Client: I'm looking at a mostly helical face of the target, where two neighbouring histidines sit among aliphatic side chains and lysines, one of the lysines on a strand. The target is a DUF7344 domain-containing protein from Halegenticoccus, and the binder covering that face is a nanobody. These are the two starting sequences.

Target: MAAENSELSGRDEVNDVSELLSNPRRQYVVEALDASDGDSVELAALVDDVRELEAADSGGVTDDRTAVALELHHVHLPKLADIGVATYDADRKRVTPDRTRVADLLRAAKEAYRLLSSDA
Starting binder: QVQLQESGGGLVQAGGSLRLSCAASGTISSSSPMGWYRQAPGKEREFVATITGERSPVYADSVKGRFTISRDNAKNTVYLQMNSLKPEDTAVYYCAVTKEDDPDFVYWGQGTQVTVSS

Computed backbone of the complex, before any changes:
Amino acid sequence: MAAENSELSGRDEVNDVSELLSNPRRQYVVEALDASDGDSVELAALVDDVRELEAADSGGVTDDRTAVALELHHVHLPKLADIGVATYDADRKRVTPDRTRVADLLRAAKEAYRLLSSDA
Amino acid sequence: QVQLQESGGGLVQAGGSLRLSCAASGTISSSSPMGWYRQAPGKEREFVATITGERSPVYADSVKGRFTISRDNAKNTVYLQMNSLKPEDTAVYYCAVTKEDDPDFVYWGQGTQVTVSS
Repeated sequence: MAAENSELSGRDEVNDVSELLSNPRRQYVVEALDASDGDSVELAALVDDVRELEAADSGGVTDDRTAVALELHHVHLPKLADIGVATYDADRKRVTPDRTRVADLLRAAKEAYRLLSSDA
Repeated sequence: QVQLQESGGGLVQAGGSLRLSCAASGTISSSSPMGWYRQAPGKEREFVATITGERSPVYADSVKGRFTISRDNAKNTVYLQMNSLKPEDTAVYYCAVTKEDDPDFVYWGQGTQVTVSS
């Protein structure tokens, strides 16, 4: 059944969404990737985009650029690569998103967030 | 040039604690990140923690909540307090220093062995 082969099973998608929701910065990374153009994105540009998104939500306050760069490089991009959302060339500092997977995961995460917020 | 000297490794029982230190000689900007990597036998070296200045720590998920990185810029020294140690934490721990705004590490220490017995 082609409809059953959404590339993530229900359990796998729940794990991927849970991984994304566990860290707000990782959510901003996925948002920035979804909004980006071209085949790949430089880490430096992604860092700037994430900092801009965070500043918009925090009234202009954002972390040091170097700290954000290190967290994306060591934590978030490897995690996103593990769940197949992107590939990260750490030597070249370039991220190649799977744009369908990025969009799908972002939609699923936003729906999960909406449900959690309405229960509060 | 920068030289890094790790200390504080050793043998500890699971659940125990160790505190690693890494003193840097030479000129290091207070804005240059300092951090720790580890390498278990037969595995690739993996990120553990880094800190920019004295207050911007970043941790691998596997150690978050158990390890605390801190830095004394006056002494050019970074520390890793390791609590609730598990046998999976057994590795050689390497100190590293990077350039500002460049996540690649520039200088590596020689490493200190941490062995966690079950």

What holds them together at the outset?

Consultant: Three patches, with residues numbered sequentially along each chain rather than by an antibody scheme. In the binder's CDR1 and CDR2, P33, T50, T52 and V58 lie against the target's T66, L70 and E71. In its framework, Y37 and F47 meet target H74, and D61 forms a salt bridge with target K79. In CDR3, D101 hydrogen-bonds to target T66, P103 rests on target H73 and K93, and D104 pairs its charge with K93. All of this is modelled: nobody has made or tested any of these binders, so both the structures and the binding outcomes are computed.

Client: My supervisor wants the first round checked: Y59S, at the end of the binder's CDR2. Is that version a better binder than the parent sequence?

Consultant: No, it's predicted to be a poorer binder, so the parent sequence stays. Y59 makes only a glancing contact with target V75, and with S59 the model no longer places the residue confidently. My inference is that a small polar serine can't replace the bulk and aromatic surface of tyrosine, though so light a contact doesn't fully explain the result.

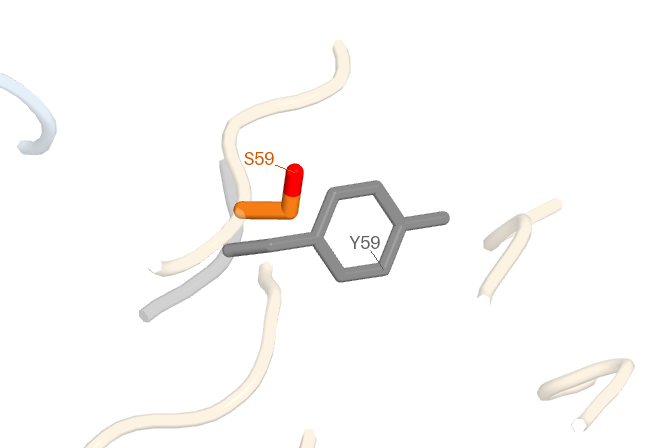
Y59S, with the old side chain in gray, the new one in orange and the target's residues in blue, none of which lies close enough to be drawn. In every panel, a dashed line is a polar contact in that particular model; a bond that most other predictions lack is treated as absent in the text.

Client: Next is V58L, also in CDR2. How would binding to the target shift if the binder took on that mutation?

Consultant: It would likely weaken, according to the prediction, and V58 is kept. V58 packs against target L70 and E71, whereas L58 has no reliable placement. Both side chains are greasy, so polarity isn't the issue. The inference I'd draw is that this spot has little room for a larger side chain.

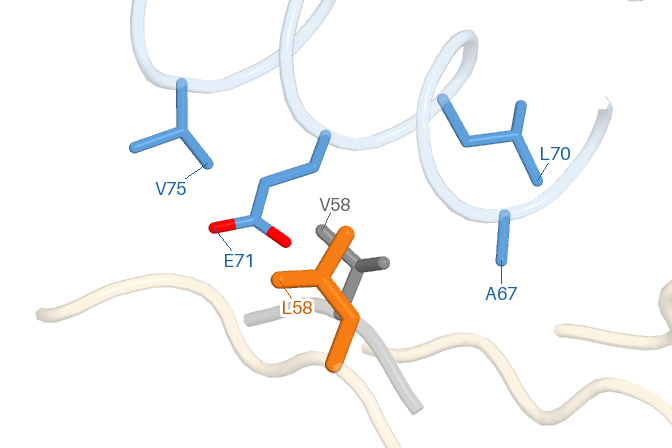
V58L beside target residues A67, L70, E71 and V75.

Client: Then D104Y, in CDR3. Is it something I'd regret ordering, binding-wise?

Consultant: Probably; predicted binding gets worse, and the parent sequence is unchanged. D104 carries a negative charge that forms a salt bridge with the positive K93 of the target. Tyrosine is neutral, so that pairing is lost, and the model finds no dependable position for Y104. Losing the charge match is the likely reason.

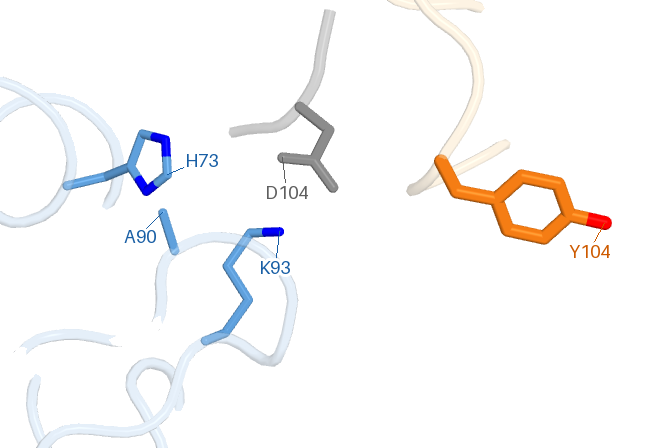
D104Y, with the variant laid onto the earlier design's pose, near target residues H73, A90 and K93.

Client: One position earlier in CDR3 there's P103V. Would it be a gain or a loss for binding to the target?

Consultant: A gain, by the prediction, and V103 enters the parent sequence. P103 packs on target H73 and K93; V103 keeps both and adds A69 and L70. Valine's greasy side chain plausibly suits those two aliphatic neighbours better. Elsewhere, binder D61 now forms a salt bridge with target R26.

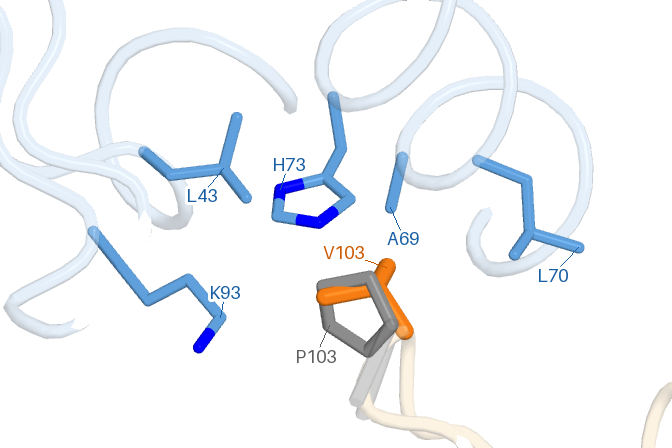
P103V among target residues L43, A69, L70, H73 and K93.

Client: My supervisor has also asked about D102S, right beside it. Does that mutation make a better binder than the new parent sequence?

Consultant: Yes, it's the better binder as predicted, and S102 is carried forward. The contacts don't explain why. D102 only grazes target T66 and L70, and S102 has no steady contact at all. The model even loses D101's hydrogen bond to T66 and F105's packing on H74. One tentative inference is that removing a negative charge eases repulsion in a loop that also holds E100, D101 and D104.

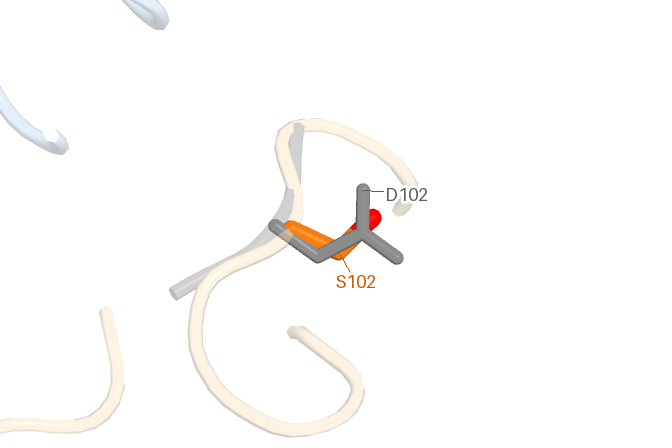
D102S in CDR3, with no target residue close enough to be drawn.

Client: With S102 in place, how would binding shift if position 103 went back to proline, as V103P?

Consultant: It would probably weaken, in the model's estimate, so V103 stays. V103 packs on target A69, L70, H73 and K93, while P103 keeps only a slight touch on A69 and L70. Lost hydrophobic packing is the natural inference. There are compensations elsewhere, as T52 reaches target A67 and D61 trades R26 for K79, but they don't rescue the prediction.

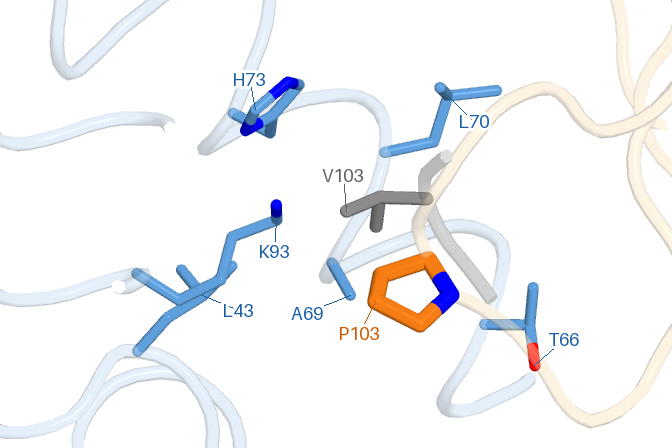
V103P in the parent sequence carrying S102, with target residues L43, T66, A69, L70, H73 and K93.

Client: D104Y comes up again, now alongside V103 and S102. Would I regret ordering it this time?

Consultant: Very probably; predicted binding gets far worse, and D104 remains. The change is the same as before: a salt bridge with target K93 gives way to a neutral aromatic ring that the model can't place with confidence. The new surroundings don't remove the apparent need for a negative charge here.

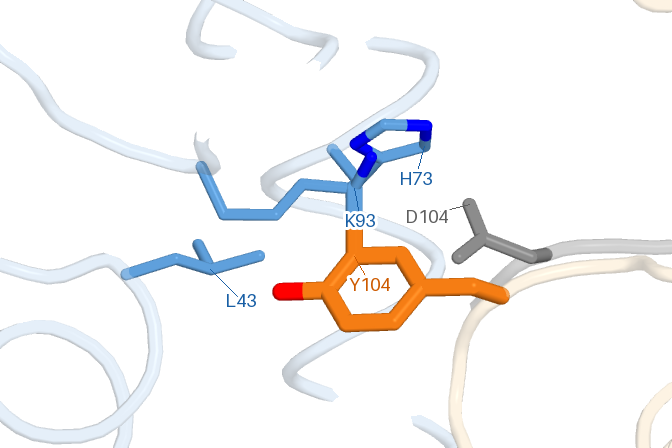
D104Y in the parent sequence carrying V103 and S102, near target residues L43, H73 and K93.

Client: This round changes two CDR3 residues together, D101H and D104G. Would the pair be a gain or a loss for binding to the target?

Consultant: A loss, and a large one by prediction; neither mutation is kept. D101 now only brushes target T66, while D104 holds the salt bridge with K93. Neither H101 nor G104 gets a trustworthy placement. Glycine has no side chain to carry the charge, which probably matters, but the two changes came together, so the damage can't be divided between them.

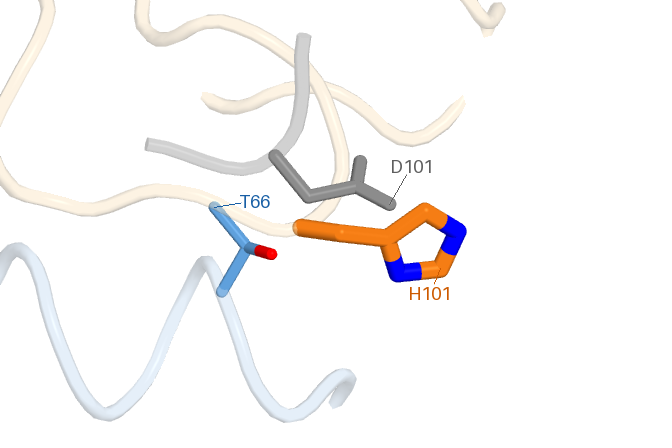
D101H, from the pair D101H and D104G, beside target residue T66.

Client: Back in CDR2, my supervisor would like V58Y checked. Is it a better binder than the parent sequence?

Consultant: No, it's a far poorer binder in the predictions, and V58 stays. In this parent sequence V58 packs on target E71. Y58 is much larger, and the model can't settle where it goes. Together with V58L, this supports the inference that added bulk is poorly accommodated here.

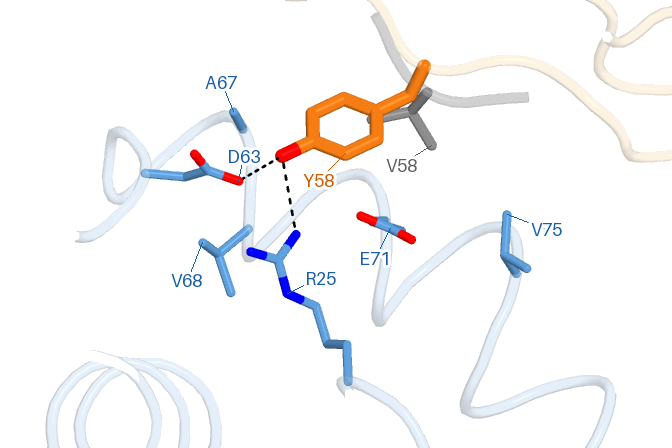
V58Y near target residues R25, D63, A67, V68, E71 and V75.

Client: Now a CDR1 pair, S32N with P33S. How would binding to the target shift if the binder took on both?

Consultant: It would probably strengthen, by prediction, and both join the parent sequence. The contacts give no reason for it. Position 32 has no steady contact before or after, P33's packing on target T66 and L70 thins to a light touch as S33, and Y37 loses its packing on H74. The benefit may lie in the loop itself, but that's a guess, and the credit belongs to the pair.

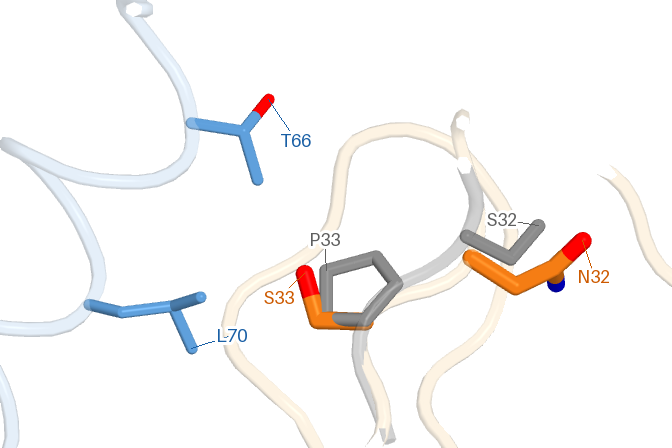
S32N and P33S in CDR1, with target residues T66 and L70.

Client: S31T is the neighbouring CDR1 position. Is that one I'd regret ordering?

Consultant: Not really; predicted binding is about unchanged, and the parent sequence keeps S31. Neither S31 nor T31 makes steady contact with the target. Both are small and polar, so a near-neutral result is what I'd infer from a conservative swap away from the interface.

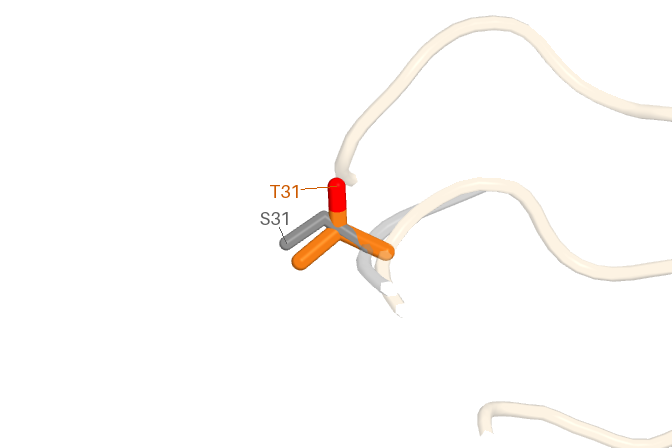
S31T in CDR1, with no target residue close enough to be drawn.

Client: Another CDR2 pair: S56Y and V58P. Together, a gain or a loss for binding to the target?

Consultant: A loss, as predicted, and neither is adopted. S56 lightly touches target D63 and A67, and Y56 makes no steady contact. P58 still packs on target E71, as V58 does, and D61 gains a salt bridge with K79. So the contacts only partly account for the result, and nothing here separates one mutation from the other.

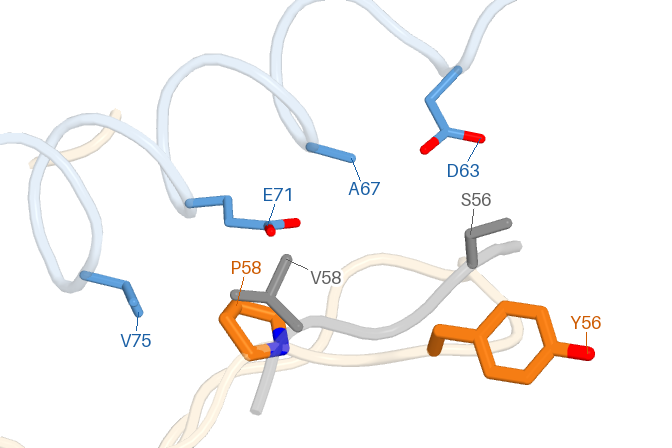
S56Y and V58P near target residues D63, A67, E71 and V75.

Client: My supervisor wonders about a gentler change at 104, namely D104S. Is it better than the parent sequence?

Consultant: No, the prediction makes it a poorer binder, and D104 is retained. S104 does still reach target K93, through a hydrogen bond in place of the salt bridge. Serine is polar but uncharged, so the likely inference is that polarity alone doesn't replace a negative charge facing a lysine.

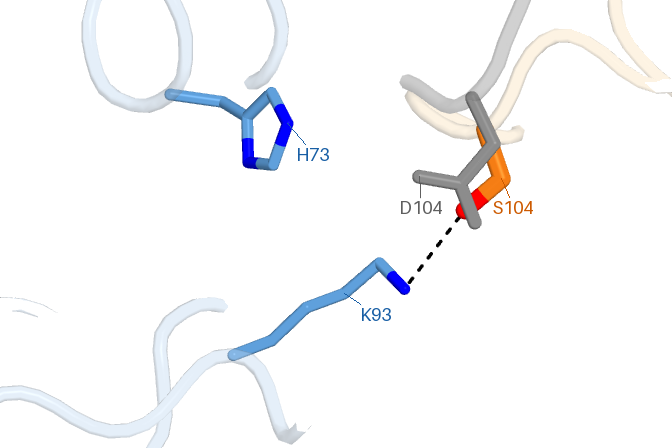
D104S facing target residues H73 and K93.

Client: V103P again, this time with N32 and S33 present. How would binding shift?

Consultant: It would likely weaken, and by a large margin in the prediction, so V103 stays. V103 now packs on target L43, A69, L70, H73 and K93, and its backbone hydrogen-bonds to H74. P103 keeps only A69. Y37 regains packing on H74 and D61 pairs with K79, yet the lost contact around 103 seems to outweigh both.

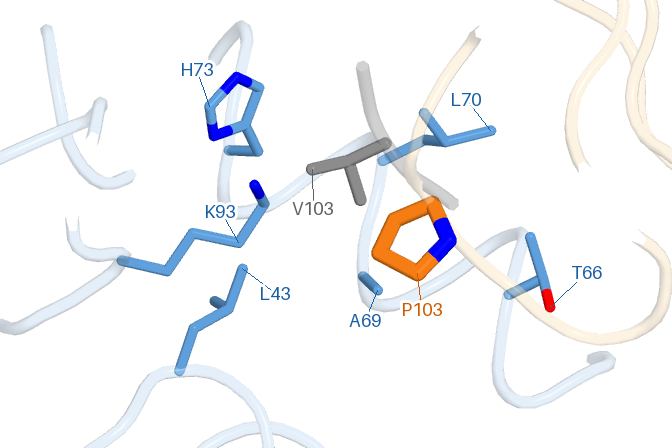
V103P in the parent sequence carrying N32 and S33, with target residues L43, T66, A69, L70, H73 and K93.

Client: R55G sits at the tip of CDR2. Would I regret ordering it, binding-wise?

Consultant: No, it's predicted to improve binding, and G55 enters the parent sequence. R55 only skims target T62, and G55 touches nothing steadily. The change shows up next door: T52 and S56 each gain a hydrogen bond to target D64, and S56 packs on it too. I'd infer that losing the long arginine side chain lets this loop settle closer to D64.

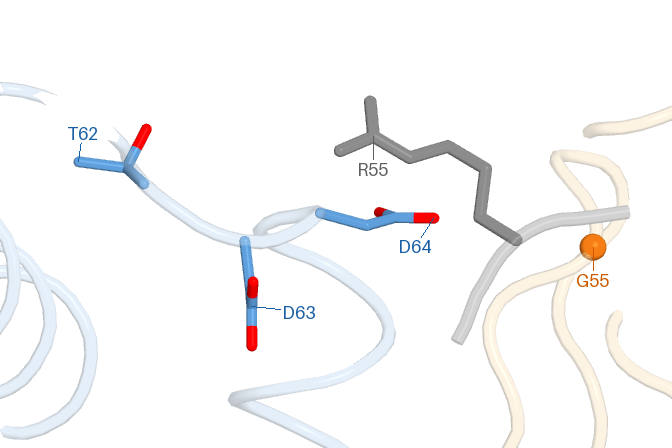
R55G near target residues T62, D63 and D64.

Client: Would S33Y in CDR1 and T52V in CDR2, taken together, be a gain or a loss for binding to the target?

Consultant: A loss, by prediction, and both are left out. Y33 packs on target T66 and L70, which S33 only grazes. V52 keeps its packing on T66 and A67 but loses the hydrogen bond to D64, and S56 loses its contacts with D64 as well. Valine's side chain can't hydrogen-bond, which probably contributes, but the pair isn't separated.

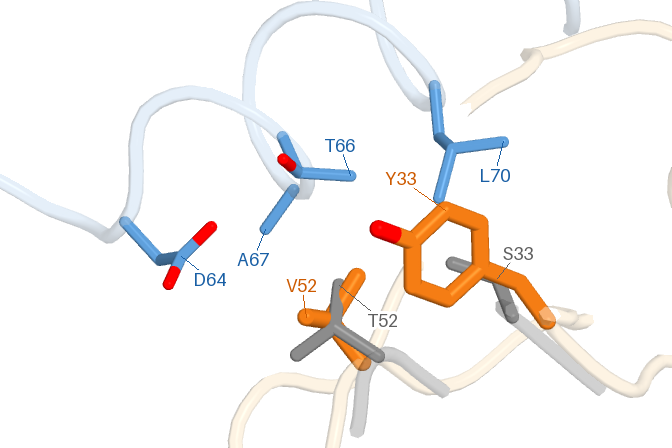
S33Y and T52V near target residues D64, T66, A67 and L70.

Client: For my supervisor: does V103M, a different greasy side chain at 103, give a better binder than the parent sequence?

Consultant: No, it's a poorer binder as modelled, and V103 holds its place. The contacts don't clearly say why. M103 still packs on target A69, L70, H73 and K93 and adds L43, though the backbone hydrogen bond to H74 disappears, as does F105's packing on H74. A cautious inference is that methionine's longer, more flexible chain suits the site less well than compact valine.

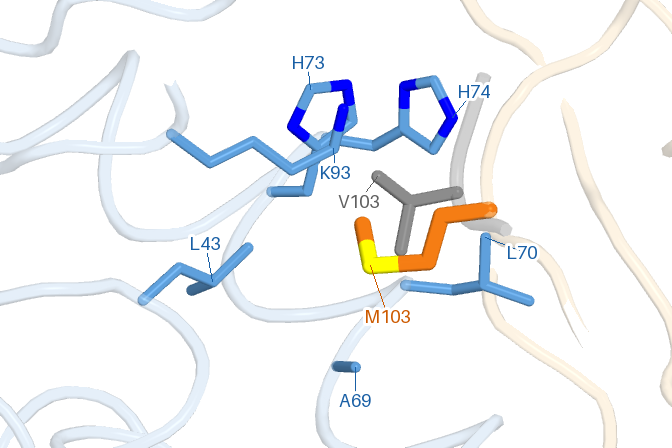
V103M among target residues L43, A69, L70, H73, H74 and K93.

Client: And T98S, at the start of CDR3? How would it shift binding to the target?

Consultant: It would probably not shift, on the predictions, and T98 is kept. T98 barely reaches target L70, and S98 makes no steady contact. Several contacts rearrange: V103 adds L43 but loses its backbone hydrogen bond to H74, and F47 drops V75. The model treats the sum as neutral, which seems reasonable for two small, polar side chains.

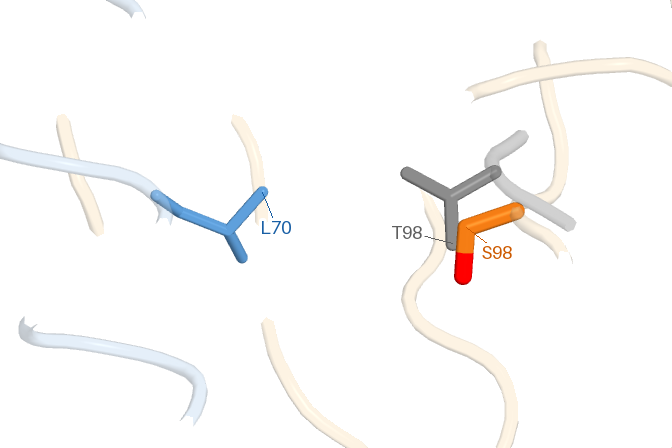
T98S beside target residue L70.

Client: E100D, also in CDR3: is that one to regret?

Consultant: Not really; predicted binding is about the same, so E100 stays in the parent sequence. Neither side chain has a steady target contact, and both carry a negative charge. That similarity is the likely reason, with V103's added packing on target L43 making no visible difference.

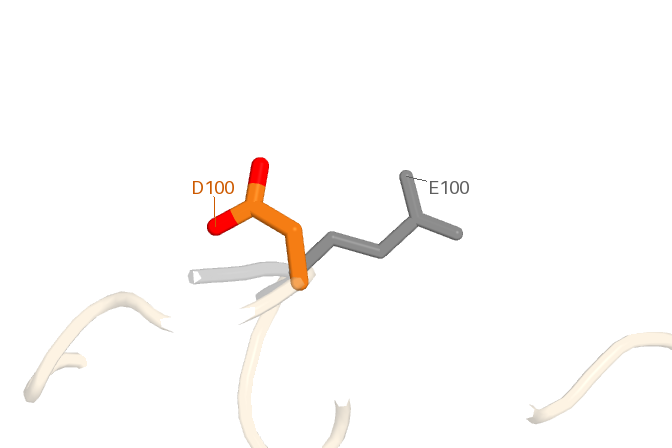
E100D in CDR3, with no target residue close enough to be drawn.

Client: So which sequence comes out on top overall?

Consultant: The current parent sequence, which carries S32N, P33S, R55G, D102S and P103V. It's predicted to bind far better than the starting binder, and its modelled interface is confident.

Best binder: QVQLQESGGGLVQAGGSLRLSCAASGTISSSNSMGWYRQAPGKEREFVATITGEGSPVYADSVKGRFTISRDNAKNTVYLQMNSLKPEDTAVYYCAVTKEDSVDFVYWGQGTQVTVSS

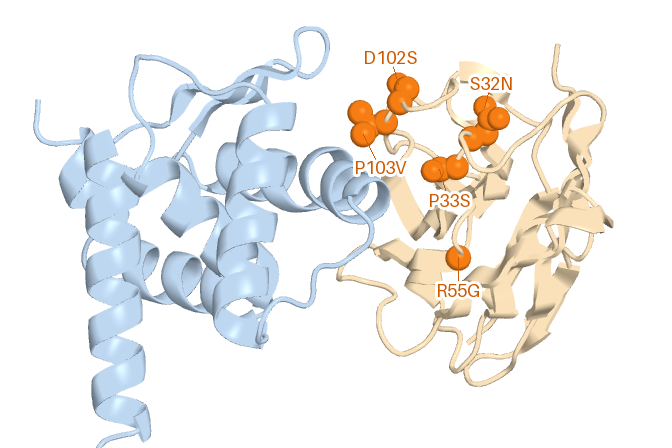
The whole final complex, with the target in pale blue, the binder in pale orange and the side chains that differ from the start shown as orange spheres.

Client: What, then, does this target want from a binder?

Consultant: The predictions favor a compact greasy side chain at 103, set among target A69, L70, H73 and K93. Valine beats proline in every comparison, and methionine also falls short. Next to it, 104 should carry a negative charge for target K93: tyrosine and serine both lose, and glycine loses in a pair. At 58, valine is favored over the bulkier leucine and tyrosine, while proline was tried only alongside S56Y. Y59 is worth keeping despite its light contact.

At the CDR2 tip, glycine is favored over arginine at 55, with T52 and S56 offering small polar side chains to target D64. Avoid giving up that hydrogen bonding, though T52V was tested only with S33Y. N32 and S33 are favored as a pair, and S102 over D102, without a clear contact-based reason for either. Positions 31, 98 and 100 tolerate close substitutes.

Some of the interface was never varied, so its value is inferred from contacts alone. Y37, F47 and F105 supply aromatic surface around target H74, and T50 packs on L70. D61 pairs with target R26 but also sits near the like-charged E19, so it's a mixed blessing. Above all, don't judge a mutation by its own contacts alone: D102S and the CDR1 pair lose contacts yet are predicted to help, while V103M keeps its packing and is predicted to hurt.